# Fitting a minibinder to glutathione transferase

The target is a glutathione transferase from a bilaterian animal, one of a family of enzymes that attach glutathione to reactive compounds. The site is a broad surface of helices and loops, mixing hydrophobic patches with polar and charged side chains.

Target sequence: MEFGYWDIRGLAHPIRLLLEYTGTAYTDKRYVTGEAPNYDKSEWLDVKEKLGLPFPNLPYLLDGDVKLTQSNTIMRYIAMKHGLCGKTEKEQINVSFMENVVMDFRMGLVTIVYNPNFETLKGPYLENLPIHLKRFSNFLGERSWFAGDNITYADFLVYDILDLHSSRNNLPK

Starting binder: MIFDRLIKHFERLKKGLKERNSEGIKELLEQLRSAESFRKFLEKVENNPDAVEEILINLSDDDDLFLFEFFDDF

Structure prediction before any mutation:
Amino acid sequence: MEFGYWDIRGLAHPIRLLLEYTGTAYTDKRYVTGEAPNYDKSEWLDVKEKLGLPFPNLPYLLDGDVKLTQSNTIMRYIAMKHGLCGKTEKEQINVSFMENVVMDFRMGLVTIVYNPNFETLKGPYLENLPIHLKRFSNFLGERSWFAGDNITYADFLVYDILDLHSSRNNLPK
Amino acid sequence: MIFDRLIKHFERLKKGLKERNSEGIKELLEQLRSAESFRKFLEKVENNPDAVEEILINLSDDDDLFLFEFFDDF
């Protein structure tokens, strides 16, 4: 099994956490960009169309004849092999629900931090942040895990996006 | 605190990860916050959301940006 992504956290962090949690043997293929301001992507672009991916992108997963992109599908594929997709229909629905909620939350953050109108967008984002985090808290409720009684890959996704929003860079690199 | 459930979940998952005891997990856990640091973040968000603006600015300027690699095909 080969997992490929940039040599950064990004979308790979919950996937790498899940791979390690499940004890899955894998090659962690990391692609490096060139220096700013050009950010040369040729290391990836030179192989992108040669991996047999139906929809070439990063991250990707290669596992024999299985060739996937889409980070949430990669998470689900790994989780299915280890019983981490929910034990009941209700848990399986909650997993699907949470992965889409987390992706929306991640895309909301991406949209503002790279937006030319960041100064206009940051105020409403910051005002809504405590409300949105309260929704995660209320959804978890008294349960141990976001999907229900059992740990699933949704817990890794929620953990990652919440950690990303914390004051991570208080320490020097 | 209104976010105590999130802190308990954060601790629970981190404990489960540590119990796997792999070299890969040790490296990944170095990128994760302590429960105390996460609690302080949640207190800032609840009481003074403007205090977390620096996180958004740092994410936009950091070479380790987690977000822009979604769309690397262009």

The 74-residue binder has four helices and a tail rich in acidic and aromatic residues. All structures and binding outcomes described here come from a predictive model, and none has been measured. Each design is made from the best one so far, the incumbent, and compared with it. Mutations always refer to the binder.

## The inner face of helix 1

The first design is Phe10Tyr/Leu13Met. Binder Phe10 lies against target Tyr159 and Asp163, while binder Leu13 sits among target Trp145, Phe156 and Tyr159. In this mutant, predicted binding is enhanced, and it becomes the incumbent. The tyrosine keeps the old contacts and adds a hydrogen bond to target Asp163; the methionine trades target Trp145 for Asp155. Either the hydroxyl or the more flexible side chain could be helping.

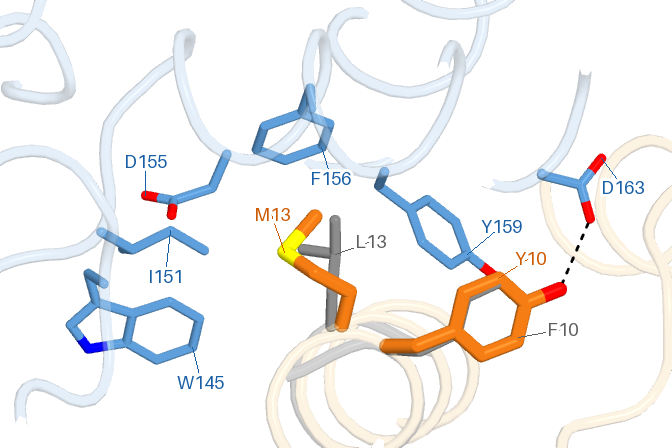
Phe10Tyr/Leu13Met, with old side chains in gray, new ones in orange, and target residues including Trp145, Phe156, Tyr159 and Asp163 in blue. Each close-up shows one of several predicted models, with close polar atoms joined by dashes; the description keeps to bonds found in a majority of the models.

Leu6Tyr/Tyr10Leu alters the same face. Binder Leu6 touches target Leu133, Phe136, Ser137 and Leu162, and binder Tyr10 engages target Tyr159 and Asp163. The variant loses predicted affinity and is dropped. The new tyrosine keeps the leucine's neighbors and hydrogen-bonds to the target backbone at Leu133 and Ser137, but binder Leu10 reaches only target Tyr159. Crowding at position 6 or loss of the ring at position 10 may outweigh the added bonds.

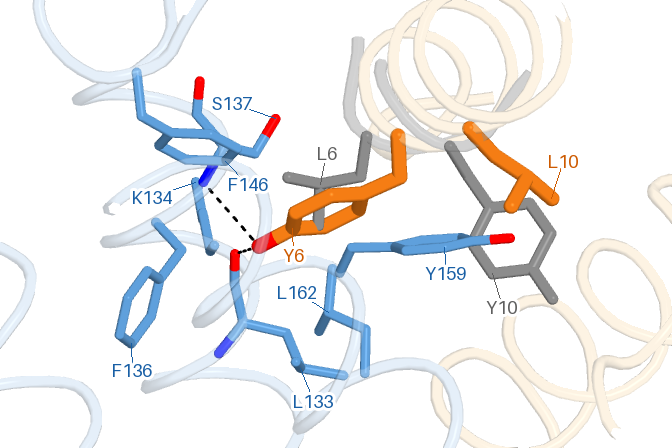
Leu6Tyr/Tyr10Leu with target Leu133, Phe136, Ser137, Tyr159 and Leu162.

## Along helices 4, 2 and 1

Asn58Glu replaces a helix 4 residue that rests against target Asn169. Its computed effect on binding is neutral, so the incumbent stays. The glutamate lies against target Arg168 without forming a salt bridge, apparently exchanging one modest contact for another.

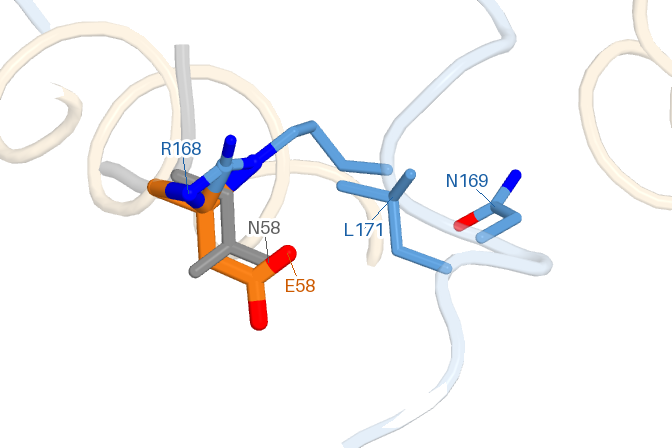
Asn58Glu beside target Arg168, Asn169 and Leu171.

Next comes Glu30Ser/Pro49Met. Binder Glu30, in helix 2, only grazes target Pro172 and Lys173, while binder Pro49, in helix 4, meets target Pro130. By prediction, this variant should bind about as well as the incumbent, which is retained. The serine finds no lasting partner, and the methionine spans target Leu126 and Pro130. Binder Val45 loses target Leu129, which may offset that extra reach.

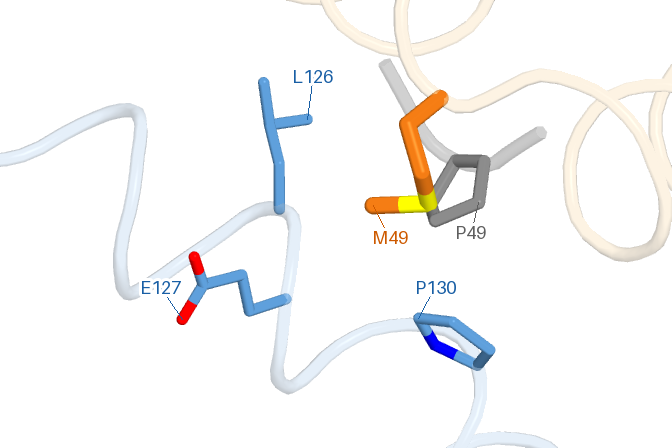
Pro49Met with target Leu126, Glu127 and Pro130.

Tyr10Phe/Arg20Gln changes hydrogen-bonding residues in helix 1: binder Tyr10 bonds to target Asp163, and binder Arg20 to the backbone and side chain of target Tyr21. Introducing the pair is predicted to leave binding intact, and it is not adopted. Both new residues still touch their target neighbors, but those hydrogen bonds are gone. This suggests that the ring at position 10 matters more than its hydroxyl, and cautions against crediting the first design's gain to that bond.

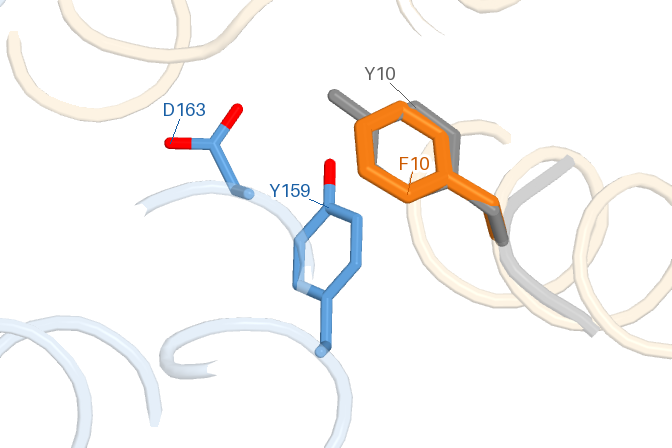
Tyr10Phe next to target Tyr159 and Asp163.

## Helix 3 and the tail

Leu42Pro changes a helix 3 residue that merely brushes target Leu133. Here the model expects binding to fall sharply, and the mutation is discarded. The proline makes no stable contact, the binder shifts on the target, and binder Arg33 and Phe41 lose interactions with target Ser166. Proline lacks the backbone amide hydrogen that a helix uses, so the likely cause is a distorted helix. A residue can matter while hardly touching the target.

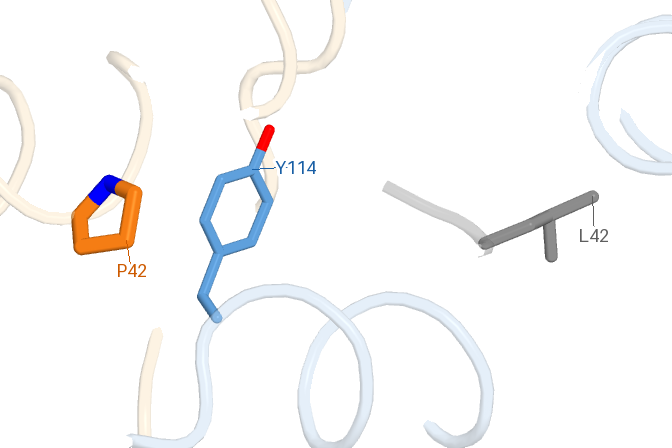
Leu42Pro, with the old binder laid onto the new pose and target Tyr114 drawn.

In Phe38Lys/Asp64Ile, the original helix 3 phenylalanine leans on target Leu162, and the tail aspartate skims target Ile8, Gly10 and Tyr114. The mutant's modelled binding is greatly diminished, so the incumbent stands. The lysine has no steady partner, the binder moves, and binder Arg33 lets go of target Ser166 and Ser167. The isoleucine does gain contact with target Val113 and Tyr114, including a backbone hydrogen bond to the latter. Placing a charge at a hydrophobic contact is the plausible cost, although neither mutation is tried alone.

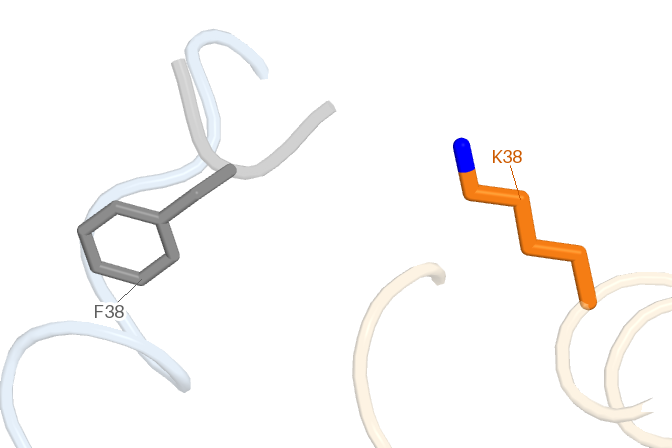
Phe38Lys, with the old binder laid onto the new pose and no target residue near enough to draw.

## Around target Tyr159

Leu32Asn falls in the loop after helix 2, where the leucine touches target Tyr159 and Asp163. The variant gains predicted affinity and becomes the incumbent. The asparagine nestles against target His13, Tyr159 and Asp163 and hydrogen-bonds to each, while binder Lys14 also comes to touch target Tyr159. Asparagine is close to leucine in shape, but its amide can donate and accept hydrogen bonds. It probably satisfies polar groups that leucine could only cover.

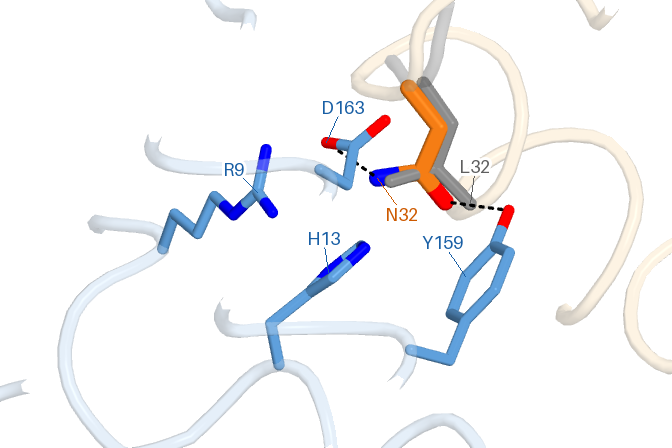
Leu32Asn among target Arg9, His13, Tyr159 and Asp163.

Leu17Ala/Asp63Glu pairs a helix 1 mutation with one in the tail. Binder Leu17 contacts the target's own Leu17, Tyr21 and Tyr159; binder Asp63 has no consistent partner. The predicted effect is neutral, and neither mutation is kept. The alanine scarcely reaches target Tyr21, while the glutamate hydrogen-bonds to target Tyr39. A loss and a gain may cancel, or both may be unimportant.

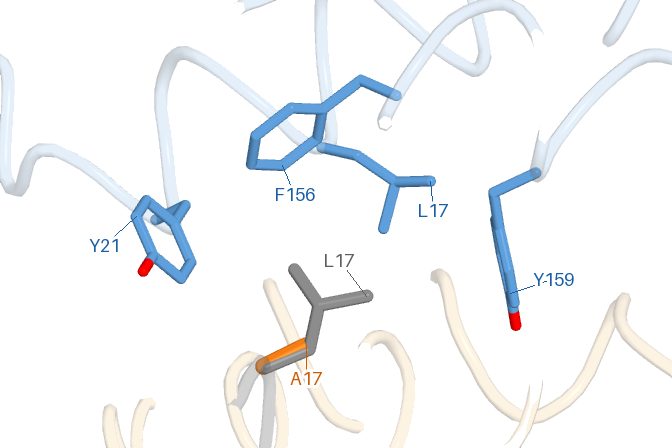
Leu17Ala facing target Leu17, Tyr21, Phe156 and Tyr159.

Leu17Met changes only that leucine, with its contacts to target Leu17, Tyr21 and Tyr159. The variant is expected to bind as well as the incumbent and does not replace it. Methionine exchanges target Tyr21 for Phe156 and keeps the rest, suggesting that this hydrophobic patch accepts more than one shape.

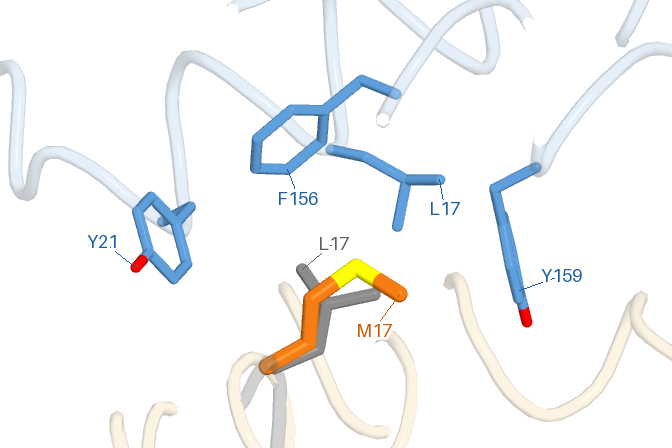
Leu17Met with target Leu17, Tyr21, Phe156 and Tyr159.

## The flanks of helices 2, 3 and 4

Phe38Ile/Val45Leu lies within helix 3. Binder Phe38 now touches target Leu162 and Ser166, and binder Val45 sits against target Leu129 and Pro130. Introducing these mutations leaves computed binding about the same, and the incumbent remains. The isoleucine retains target Leu162, and the leucine keeps the valine's partners. Preserving hydrophobic character seems to be enough here.

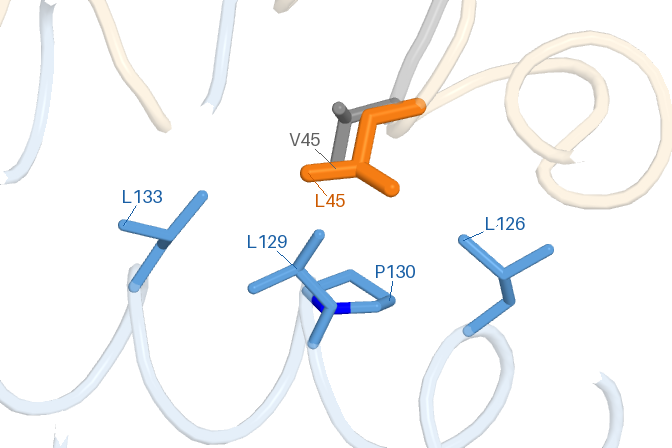
Val45Leu beside target Leu126, Leu129, Pro130 and Leu133.

Glu54Arg reverses the charge of a helix 4 residue that forms a salt bridge with target Arg168. The model expects binding to hold, and the mutation is not carried forward. The arginine makes no persistent target contact. The bridge was probably worth little, as is common when water competes for both charges.

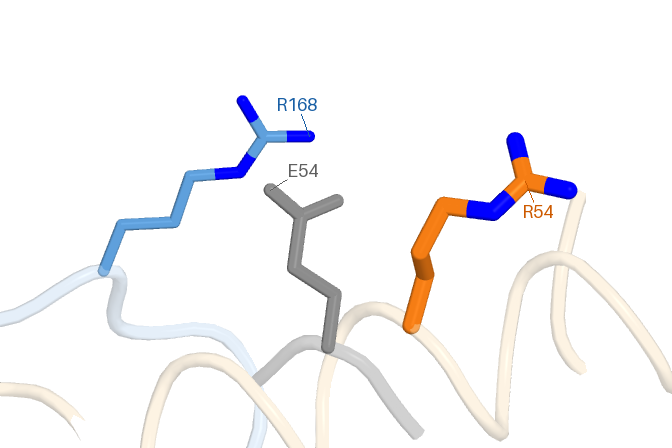
Glu54Arg and target Arg168.

Gly24Tyr/Val45Asp replaces a helix 2 glycine in slight contact with target Glu20, and the helix 3 valine against target Leu129 and Pro130. Predicted binding of this mutant is severely diminished, and it is set aside. The tyrosine lies on target Glu20 and hydrogen-bonds to target Asp28 and Arg30, but the aspartate holds no contact. The binder repositions, and its Gln31 loses target Arg9 and His13. A carboxylate is likely a poor match for the valine's nonpolar patch, though the bulky tyrosine could also drive the shift.

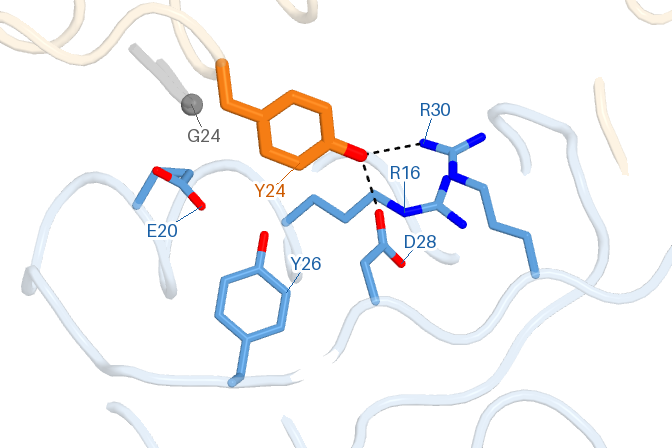
Gly24Tyr with target Arg16, Glu20, Tyr26, Asp28 and Arg30.

## The tail and adjoining helix 4

Asp73Trp sits near the tip of the tail, where the aspartate lightly touches target Lys48 and Asn57. The variant keeps its predicted affinity, leaving the incumbent in place. The tryptophan settles on no target residue, so its large ring presumably has nothing to contribute.

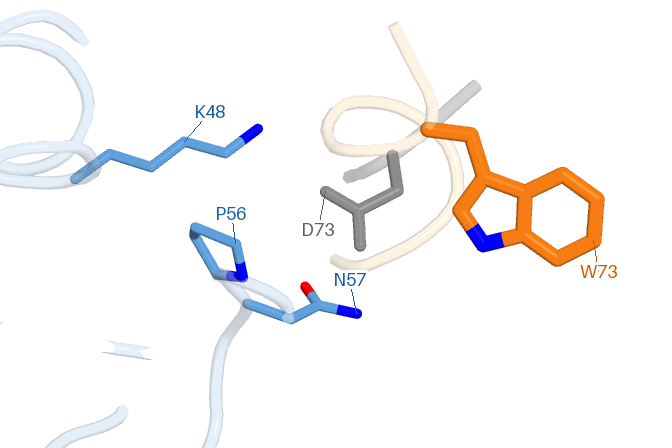
Asp73Trp with target Lys48, Pro56 and Asn57.

Ser60Arg lengthens a helix 4 side chain that contacts target Val113. Its predicted effect on binding is positive, and this design becomes the incumbent. The arginine keeps target Val113 and extends to target Phe118. No salt bridge appears, so the benefit may come from laying a long side chain and flat guanidinium group over nonpolar, aromatic surface. Changes elsewhere could contribute: binder Ile55 gains target Ser167, and binder Phe66 gains target Tyr114.

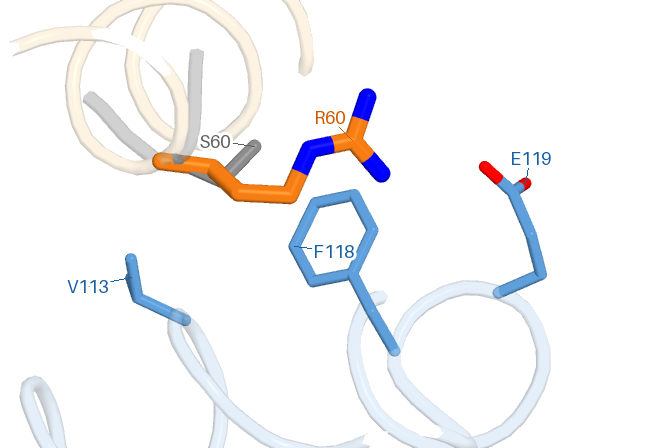
Ser60Arg beside target Val113, Phe118 and Glu119.

## Around target Ser166 and Tyr21

Ile25Met/Ile55Trp changes helices 2 and 4. Binder Ile25 touches target Glu20, and binder Ile55 lies along target His165, Ser166 and Ser167. In the model, the variant should bind about as tightly as the incumbent, which stays. The methionine adds target Leu17 and Tyr21. The tryptophan meets target Tyr125, His165 and Ser166 and hydrogen-bonds to the target backbone at Leu164 and Ser166. These richer contacts do not explain the unchanged outcome.

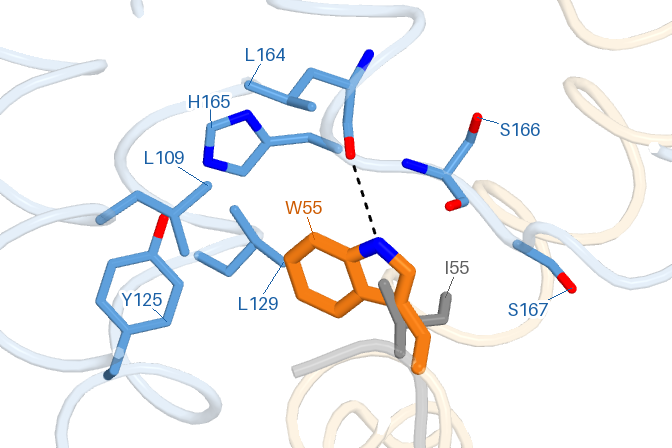
Ile55Trp among target residues including Tyr125, Leu164, His165 and Ser166.

Leu17Phe puts a ring where the helix 1 leucine meets target Leu17, Tyr21 and Tyr159. Introducing it is predicted to leave binding intact, and it is not retained. The phenylalanine keeps those partners and adds target Phe156, while binder Ile55 loses target Ser166 and Ser167. Together with the alanine and methionine designs, this suggests that size matters little at binder position 17.

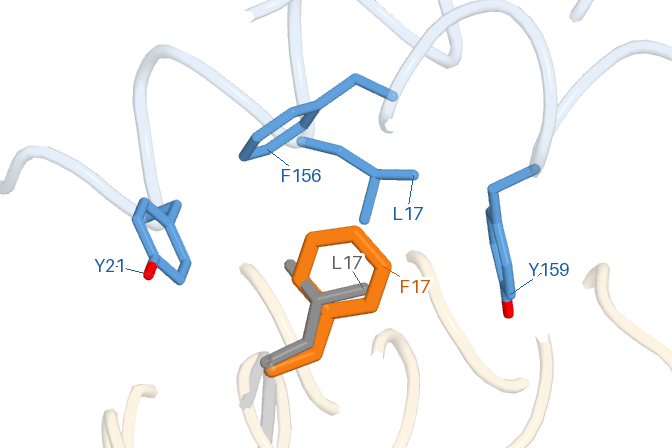
Leu17Phe against target Leu17, Tyr21, Phe156 and Tyr159.

## The whole interface

The best design carries Phe10Tyr/Leu13Met/Leu32Asn/Ser60Arg and is predicted to bind far better than the starting binder.

Final sequence: MIFDRLIKHYERMKKGLKERNSEGIKELLEQNRSAESFRKFLEKVENNPDAVEEILINLRDDDDLFLFEFFDDF

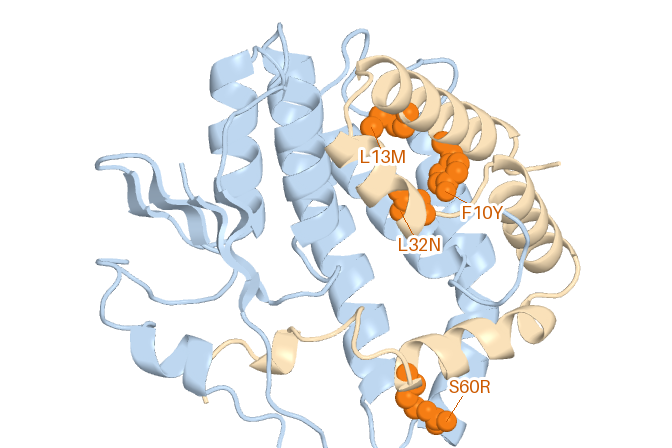
The final complex, with the target in pale blue, the binder in pale orange, and side chains that differ from the start as orange spheres.

The predictions favor a binder that matches each patch's chemistry. The clearest cases, each isolated by a single mutation, are a small amide at binder position 32, bonding to target His13, Tyr159 and Asp163, and a long arginine at position 60, reaching across target Val113 and Phe118. Paired mutations give less certain support to leucine at binder position 6, an aromatic ring at 10 and methionine at 13. They also point to hydrophobic side chains at 38, facing target Leu162, and at 45, facing target Leu129 and Pro130.

Binder positions 17, 54, 58 and 73 tolerate the substitutions tried without predicted gain, and added bulk or hydrogen bonds do not reliably help. The designs predicted to bind worst all alter helix 3 and shift the binder on the target. The predictions therefore favor keeping proline out of that helix and charge away from its hydrophobic contacts at positions 38 and 45.